Tuning a nanobody against a Pseudomonadota toxin

The target was a toxin from Pseudomonadota, possibly a single domain of it: MKRIRLTPRALQDLDDIADYSLVAWGERQTAQYLADFEKRFQWLAENALLGRSRDEVAPGYRSIRQGSHLIFYVTEGETVVVIGVPHMSRDIEAYFSE

The starting binder was this nanobody: QVQLQESGGGLVQPGGSLRLSCAASGSISEFDTMGWYRQTPGNQRELVATITQLGVAIYADSLKGRFTISRENAENTVYLQMNSLKPEDTAIYYCKYLEFEWDGSSREYWGQGTQVTVSS

This is the structural model for those sequences.
């Protein structure tokens, strides 16, 4: 089982998701949505090769959907590095140009 | 099956600071959120702040910037740093532990509360 590490950008994305979700859905639904992200990260620890290849973004990048968001990640040895968590409607090329 | 031990409350002057702590013990979940709520007489408990195991925090909008939540996962302990305290912050502060199961079910646990009083 691989370890999970989040980049500063991925953590900021989750903070932004939490802030938005609190306003839109309230605290209980936000807590559940964040827990579902954490469950998905644990799933990736054992299933990192099952994500969609995103080599068009950068070599080795993969993504998987969670809720209304995409989790972008890469594998570095025994660690899955979560690179970012953009909303699925976001222009991916623009997101990674920032 | 989760016990919560709160500490750090007390009496403080306006403009002062306090740091609350809450340690969770017992059957600790793989997926949980810890946080703080507060209650004044005659009112419902209201959110102050929560934080996940990964450090994702949310705050009541009016408290953002004055209060900071943090967490030590190795000790299952959450902290609330309260700065620039105002008389309106006077309340009983309750620690909350919210755990999630893989099936989507959840369970919450509450501490006994700790009094914070802000007055001259």
């Amino acid at each position: 089982m691989k370890r999970i590490r989040l980049t500063p950008r991925a953590l900021q994305d989750l903070d932004d998701i939490a802030d938005y979700s609190l306003v839109a859905w309230g605290e209980r639904q936000t807590a559940q949505y964040l827990a579902d992200f954490e469950k998905r990260f644990q799933w990736l620890a054992e299933n990192a090769l099952l994500g969609r290849s995103r080599d068009e973004v950068a070599p080795g990048y993969r993504s998987i959907r969670q809720g209304s968001h995409l989790i972008f990640y890469v594998t570095e040895g025994e660690t899955v590095v979560v690179i970012g968590v953009p909303h699925m409607s976001r222009d991916i090329e623009a997101y990674f140009s920032e | 099956q989760v016990q919560l031990q709160e500490s750090g409350g007390g009496l403080v002057q306006p403009g002062g600071s306090l740091r609350l702590s809450c340690a969770a013990s017992g059957s600790i979940s793989e997926f949980d959120t810890m946080g703080w709520y507060r209650q004044t007489p005659g009112n419902q408990r209201e959110l102050v702040a929560t934080i996940t195991q990964l450090g994702v925090a949310i705050y009541a909008d009016s408290l953002k910037g004055r209060f900071t939540i943090s967490r030590e996962n190795a000790e299952n302990t959450v902290y609330l740093q309260m700065n620039s305290l105002k008389p309106e912050d006077t309340a009983i502060y309750y620690c909350k532990y919210l755990e999630f199961e893989w099936d989507g079910s959840s369970r919450e646990y509450w501490g006994q509360g700790t009094q914070v009083t802000v007055s001259s």

The site was largely helical, with a hydrophobic patch formed by the toxin's L6, L14, A18, L22, L34 and F41, small alanines at 31 and 35, and charged residues such as D15, R28, E38 and K39 around them. The nanobody, numbered sequentially here, covered the patch with L54, V56 and I58 from its CDR2 loop. Its CDR1 placed F31 against the toxin's E38, K39 and Q42, while CDR3 reached from the toxin's R28 to Q42.

All effects on binding described here were estimated from computed structures, and none has been tested experimentally. Each variant was made from the best nanobody so far, called the baseline, and compared with it.

1. With F31Y and L54Y, predicted binding was weaker, and the starting design remained the baseline. The tyrosine at 54 kept leucine's packing partners, reached the toxin's I4 and hydrogen-bonded to its Q42. However, the tyrosine at 31 lost its packing against the toxin's E38, and the nanobody's W102 no longer rested on Q42. These losses may have outweighed the gains, which included a salt bridge from the nanobody's K96 to the toxin's E27.

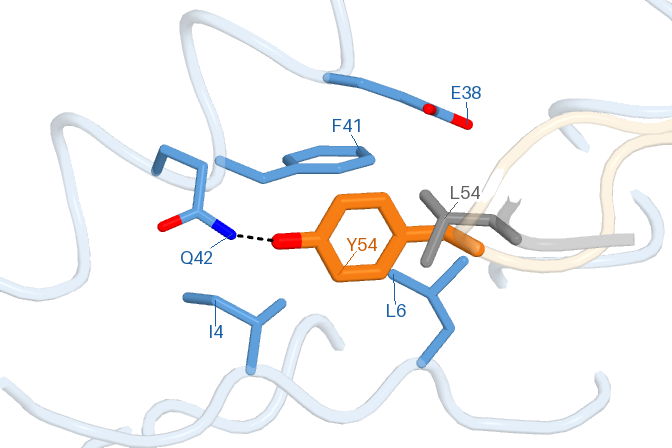
L54Y beside toxin residues I4, L6, E38, F41 and Q42, with the old side chain in gray, the new one in orange and the toxin's residues in blue. Each close-up shows one of several predicted models, with close polar atoms joined by dashes; the discussion ignores those that don't recur across predictions.

2. D32N and V56D were expected to reduce affinity sharply, and the complex could no longer be modelled reliably. The nanobody's D32 had only grazed the toxin's E38, whereas V56 had nestled against its L14 and L34. The likelier culprit was the new aspartate, since a carboxylate gains little from leucines in return for giving up water.

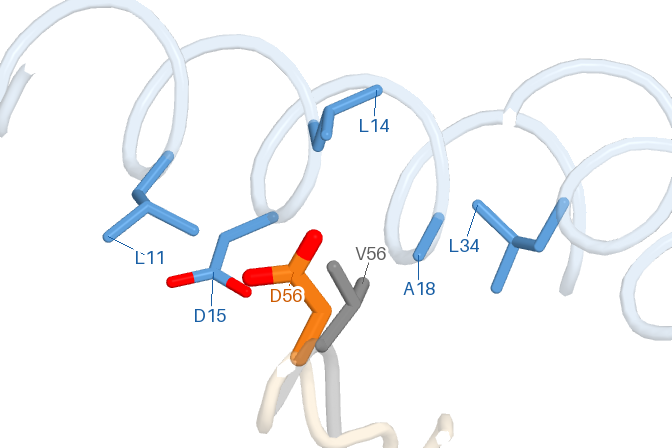
V56D laid onto the baseline pose, near toxin residues L14, D15 and L34.

3. F31L with Y59D made the modelled interface deteriorate badly. Leucine at 31 still lay against the toxin's E38 and K39 but lost Q42, while position 59 only brushed the toxin's L22 before and after. Next door, the nanobody's I58 shifted from the toxin's A18 toward A31 and L34, suggesting that the tyrosine may have helped hold CDR2 in place.

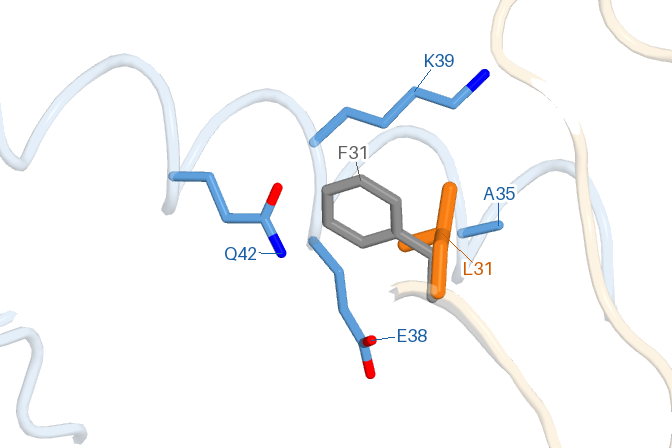
F31L with toxin residues A35, E38, K39 and Q42.

4. L54V and E108T were predicted to be very damaging, leaving no dependable binding pose. Valine is shorter than the leucine that had reached the toxin's L6, E38 and F41, and neutral threonine cannot replace glutamate's salt bridge to the toxin's R28. Either loss could have been responsible.

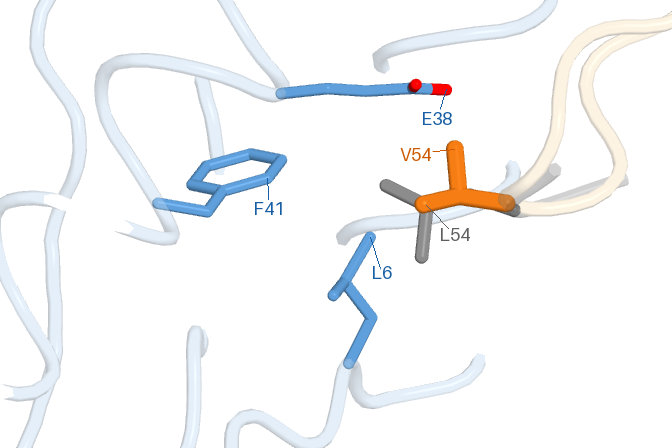
L54V superimposed on the baseline pose, with toxin residues L6, E38 and F41.

5. F31R together with S106Y was expected to hurt a great deal, and the nanobody's placement became uncertain. Arginine might seem a good partner for the toxin's E38, but the phenylalanine it replaced had also lain against the positively charged K39. At 106, a bulky ring replaced a small serine that had hydrogen-bonded to the toxin's R28, so repulsion and crowding were both plausible causes.

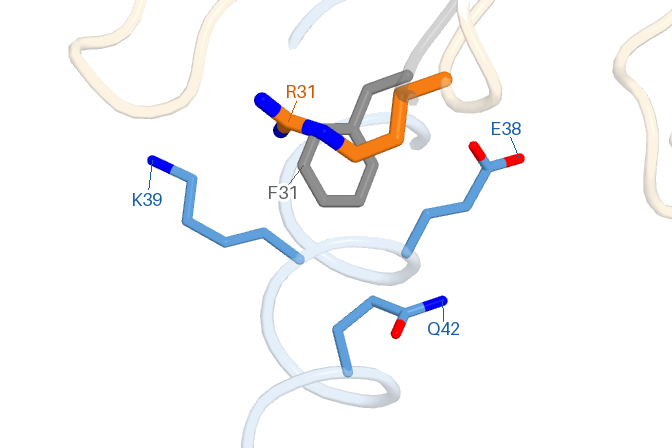
F31R alongside toxin residues E38, K39 and Q42.

6. F31I, Q53V and L98E were expected to enhance affinity, and all three entered the baseline. Isoleucine at 31 exchanged packing on the toxin's Q42 for A35, while position 53 remained at the fringe. The toxin's E38 gained packing from the nanobody's T52 and a backbone hydrogen bond with its L54, although that leucine slipped off the toxin's L6. Glutamate at 98 gave up leucine's packing on the toxin's R28 and only skimmed A31, but its charge may have suited the nearby arginine. No single mutation could be credited.

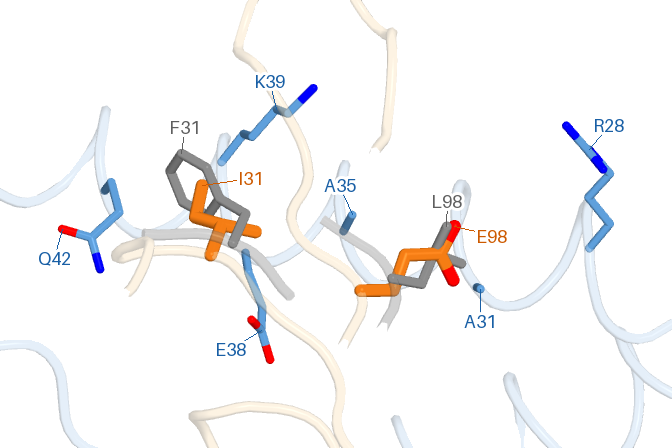
F31I and L98E with toxin residues R28, A31, A35, E38, K39 and Q42.

7. With L54D, I58F and E101G, predicted binding was far weaker and no convincing complex emerged. Aspartate brought a negative charge to where leucine had touched the toxin's E38 and F41. Phenylalanine may also have been too large for isoleucine's place among the toxin's A18, L22 and T30. Position 101 had bonded to the toxin's K39 through the backbone, which glycine could have made more mobile.

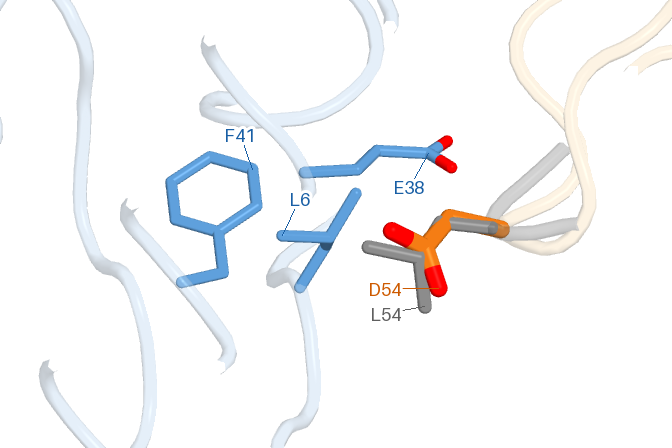
L54D placed on the baseline pose, beside toxin residues L6, E38 and F41.

8. D32N and A57T were predicted to be advantageous, and both were carried forward. The contacts did not explain why: position 32 still just grazed the toxin's E38, position 57 kept its backbone hydrogen bond to the toxin's D15, and the nanobody's T52 lost some packing. Removing a negative charge near E38 may have helped. The result also pointed further toward V56D as the problem in variant 2.

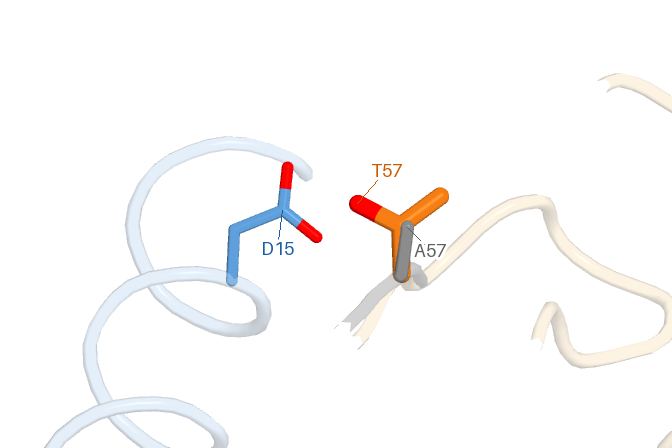
A57T next to the toxin's D15.

9. I31L, V53S and F100L caused a large deterioration in the modelled interface. Leucine at 31 lost isoleucine's contacts with the toxin's A35 and K39, and leucine at 100 left the toxin's A31 and Q32 to lie on A35 and K39. Position 53 stayed peripheral, but backbone hydrogen bonds from the nanobody's L54 and E101 disappeared. Since both leucines preserved hydrophobic character, shape appeared to matter too.

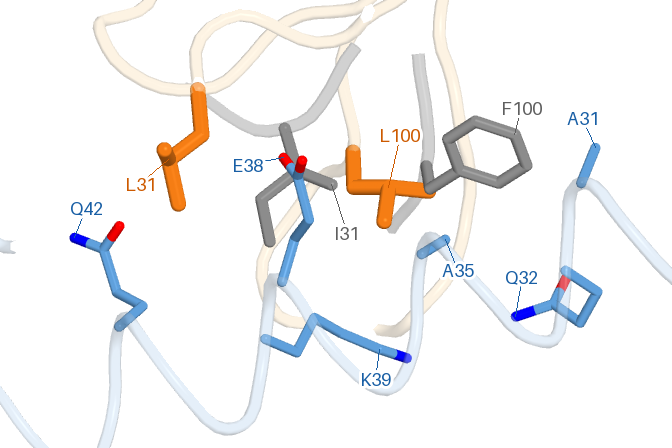
I31L and F100L among toxin residues A31, Q32, A35, E38, K39 and Q42.

10. T52K, V56N and W102D were expected to reduce affinity greatly, and the model gave no trustworthy arrangement. Threonine at 52 had both touched the toxin's L34 and hydrogen-bonded to its E38, a compact double role that a long lysine would struggle to fill. Asparagine put a polar group where valine had met the toxin's leucines, and aspartate removed the broad ring that had rested on its K39.

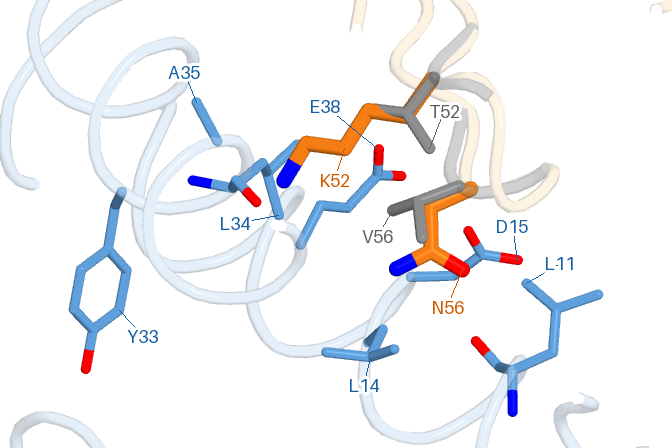
V56N and T52K overlaid on the baseline pose, with toxin residues including L14, L34 and E38.

11. L54K with G104E was predicted to be severely damaging, with no reliable pose. Lysine could in principle pair with the toxin's E38, but leucine had been packing against that residue and F41, a setting that probably favored a nonpolar side chain. Glycine at 104 had hardly touched the toxin's Q32 and K39, though replacing it might have strained the CDR3 loop.

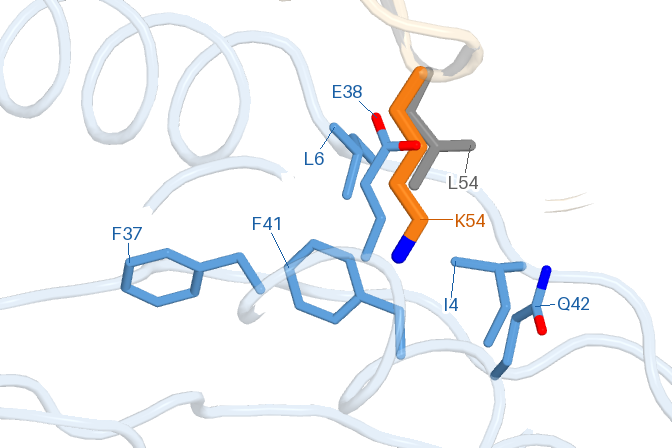
L54K on the baseline pose, near toxin residues L6, F37, E38 and F41.

12. V53Q and E98R gave much weaker predicted binding and an unresolved complex. Both positions had made only glancing contact, 53 with the toxin's E38 and 98 with its A31. Glutamine simply restored the starting residue, so suspicion fell mainly on the charge reversal, which would bring an arginine close to the toxin's R28.

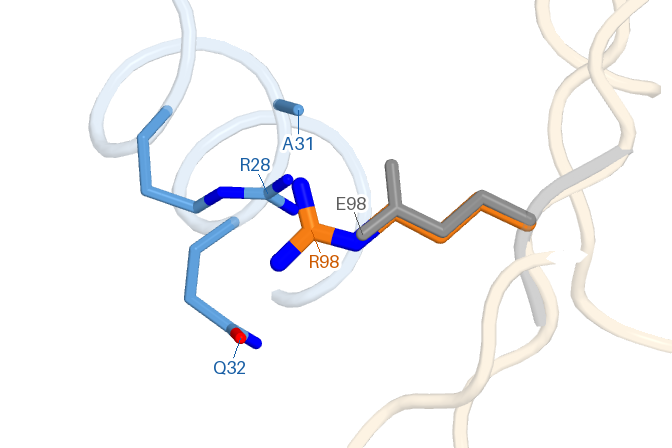
E98R laid onto the baseline pose, with toxin residues R28, A31 and Q32.

13. I58M alone was expected to hurt severely, leaving the nanobody without a well-defined placement. Isoleucine had fitted among the toxin's A18, L22, T30 and L34. Methionine is also hydrophobic and similar in volume, but it is unbranched and more flexible, so this spot seemed to depend on isoleucine's particular shape.

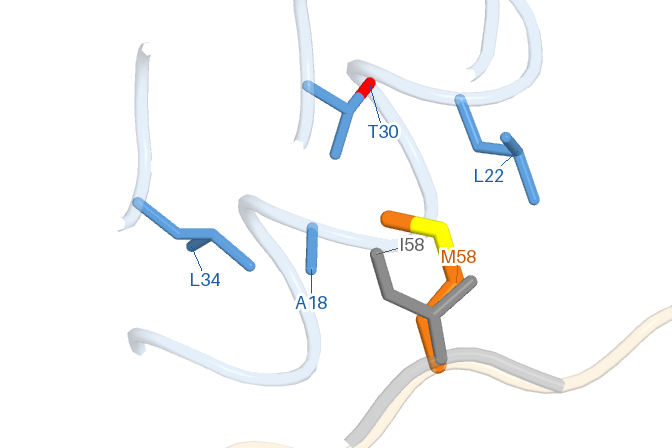
I58M superimposed on the baseline pose, among toxin residues A18, L22, T30 and L34.

14. L54N alone made predicted binding far weaker, again without a credible pose. Leucine had packed against the toxin's E38 and F41 and made a backbone hydrogen bond with E38. Asparagine has a similar outline but ends in a polar amide, making this the most direct evidence that position 54 needed a hydrophobic side chain.

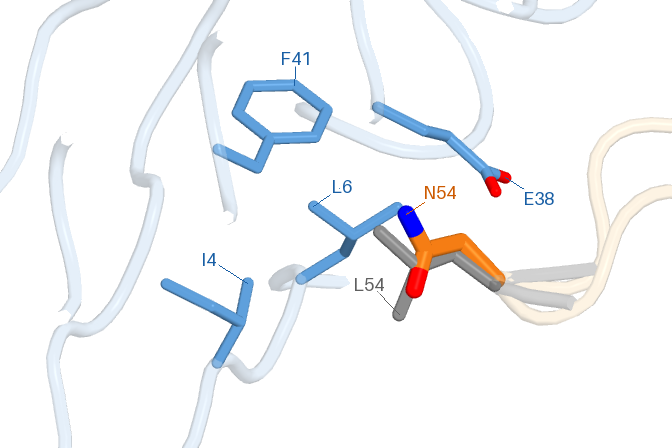
L54N placed on the baseline pose, beside toxin residues I4, L6, E38 and F41.

15. E30V and L54D were predicted to be highly damaging, and no binding mode could be assigned with confidence. The nanobody's E30 had only brushed the toxin's Q42. Aspartate at 54 was the more probable cause, since it removed the hydrophobic partner of the toxin's F41 and set a like charge beside E38.

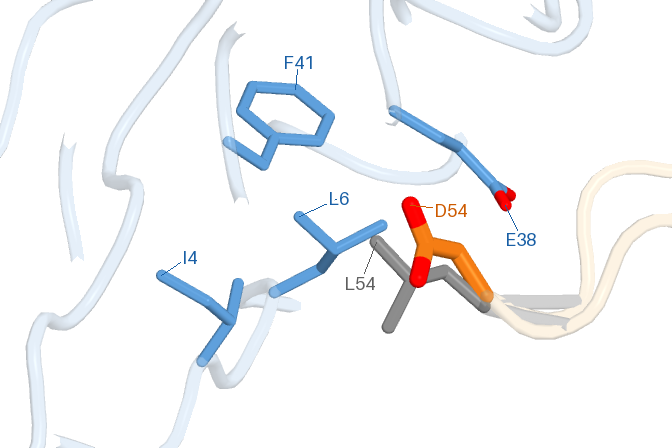
L54D overlaid on the baseline pose, with toxin residues I4, L6, E38 and F41.

16. T33I alone improved the modelled interface and joined the baseline. Threonine had made no consistent contact with the toxin, whereas isoleucine packed against its A31. Both side chains branch close to the backbone, so isoleucine probably preserved the local structure while extending a nonpolar surface toward the small alanine.

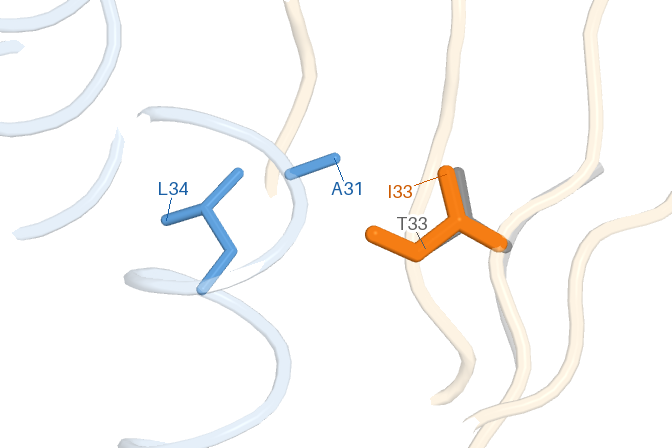
T33I with toxin residues A31 and L34.

17. T57Y, I58V and F100R were expected to reduce affinity steeply, and the pose became unreliable. Valine shortened the side chain that had fitted among the toxin's A18, L22, T30 and L34, while arginine replaced the ring covering its A31, Q32 and A35 with a flexible, charged chain. Position 57 had bonded to the toxin's D15 through the backbone, so tyrosine offered no obvious compensation.

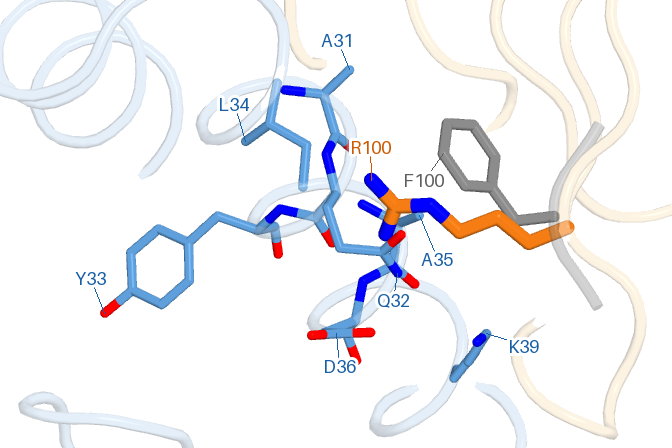
F100R on the baseline pose, near toxin residues A31, Q32, A35, D36 and K39.

18. With V56T, F100V and G104M, predicted binding was much weaker and the complex could not be placed confidently. Threonine kept valine's shape but introduced a hydroxyl beside the toxin's L14 and L34. Valine at 100 was probably too small to span the toxin's A31, Q32 and A35, and methionine added bulk at a loop glycine that had scarcely met the toxin. Their effects could not be separated.

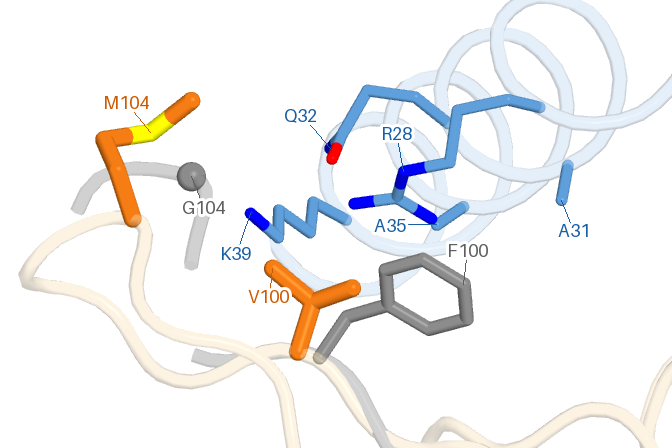
F100V and G104M laid onto the baseline pose, with toxin residues R28, A31, Q32, A35 and K39.

19. I31F, I33T and T57A, each a return to the starting residue, were expected to hurt considerably, and the baseline stood. Position 31 lost the toxin's A35 and position 33 lost its A31, while the backbone hydrogen bond from 57 to the toxin's D15 survived. This supported the idea that packing against the two alanines was valuable.

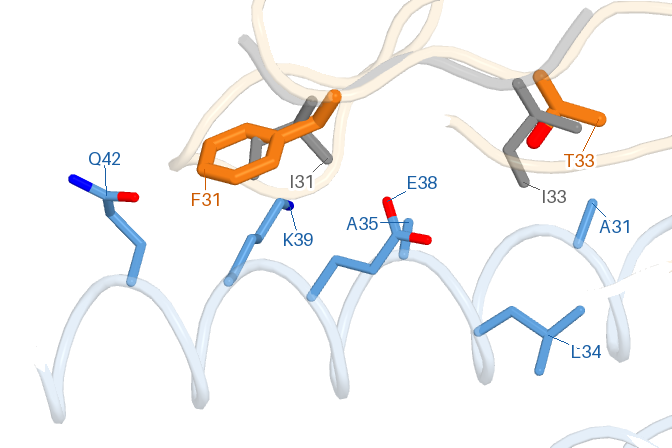
I31F and I33T with toxin residues A31, L34, A35, E38, K39 and Q42.

The best design was variant 16, which carried F31I, D32N, T33I, Q53V, A57T and L98E. Its predicted binding was far stronger than that of the starting nanobody, and its interface was modelled with confidence. In the final model, the nanobody's E98 formed a salt bridge with the toxin's R28, its E30 hydrogen-bonded to the toxin's Q42, and its L54 again reached the toxin's L6.

The final sequence was: QVQLQESGGGLVQPGGSLRLSCAASGSISEINIMGWYRQTPGNQRELVATITVLGVTIYADSLKGRFTISRENAENTVYLQMNSLKPEDTAIYYCKYEEFEWDGSSREYWGQGTQVTVSS

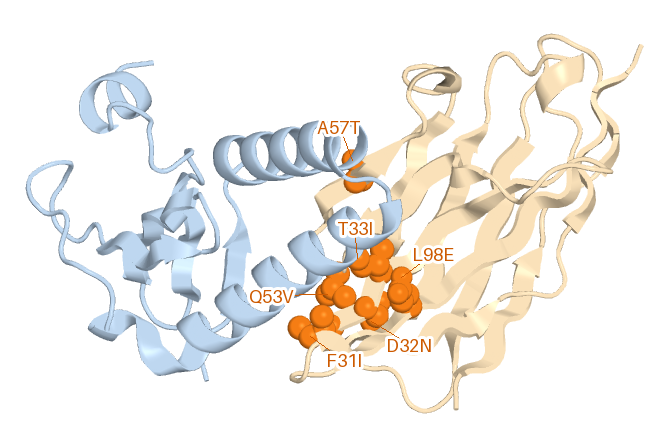
The whole final complex, with the toxin in pale blue, the nanobody in pale orange and the side chains that differ from the start as orange spheres.

Against this toxin, the predictions favored a closely fitted, hydrophobic CDR2. That meant leucine at 54 against the toxin's L6, E38 and F41, valine at 56 against its L14 and L34, and isoleucine at 58 among its A18, L22, T30 and L34. Single mutations supported the preferences at 54 and 58, while the case for 56 rested on combined changes. The predictions also favored covering the toxin's A31 and A35 with isoleucines at 31 and 33 and phenylalanine at 100, although only the gain at 33 was isolated.

Around that core, the favored design kept polar partners for the toxin's charges: threonine at 52 for E38, tyrosine at 37 for E27, lysine at 64 for D19, and glutamate at 98 with serine at 106 for R28. The changes to avoid, as far as the models indicated, were polar or charged residues at 54 and 56, loss of the ring at 100, and probably a positive charge at 98. Even swaps between hydrophobic residues often fared poorly, so the predictions favored keeping the shapes that already fitted and adding nonpolar contact beside them.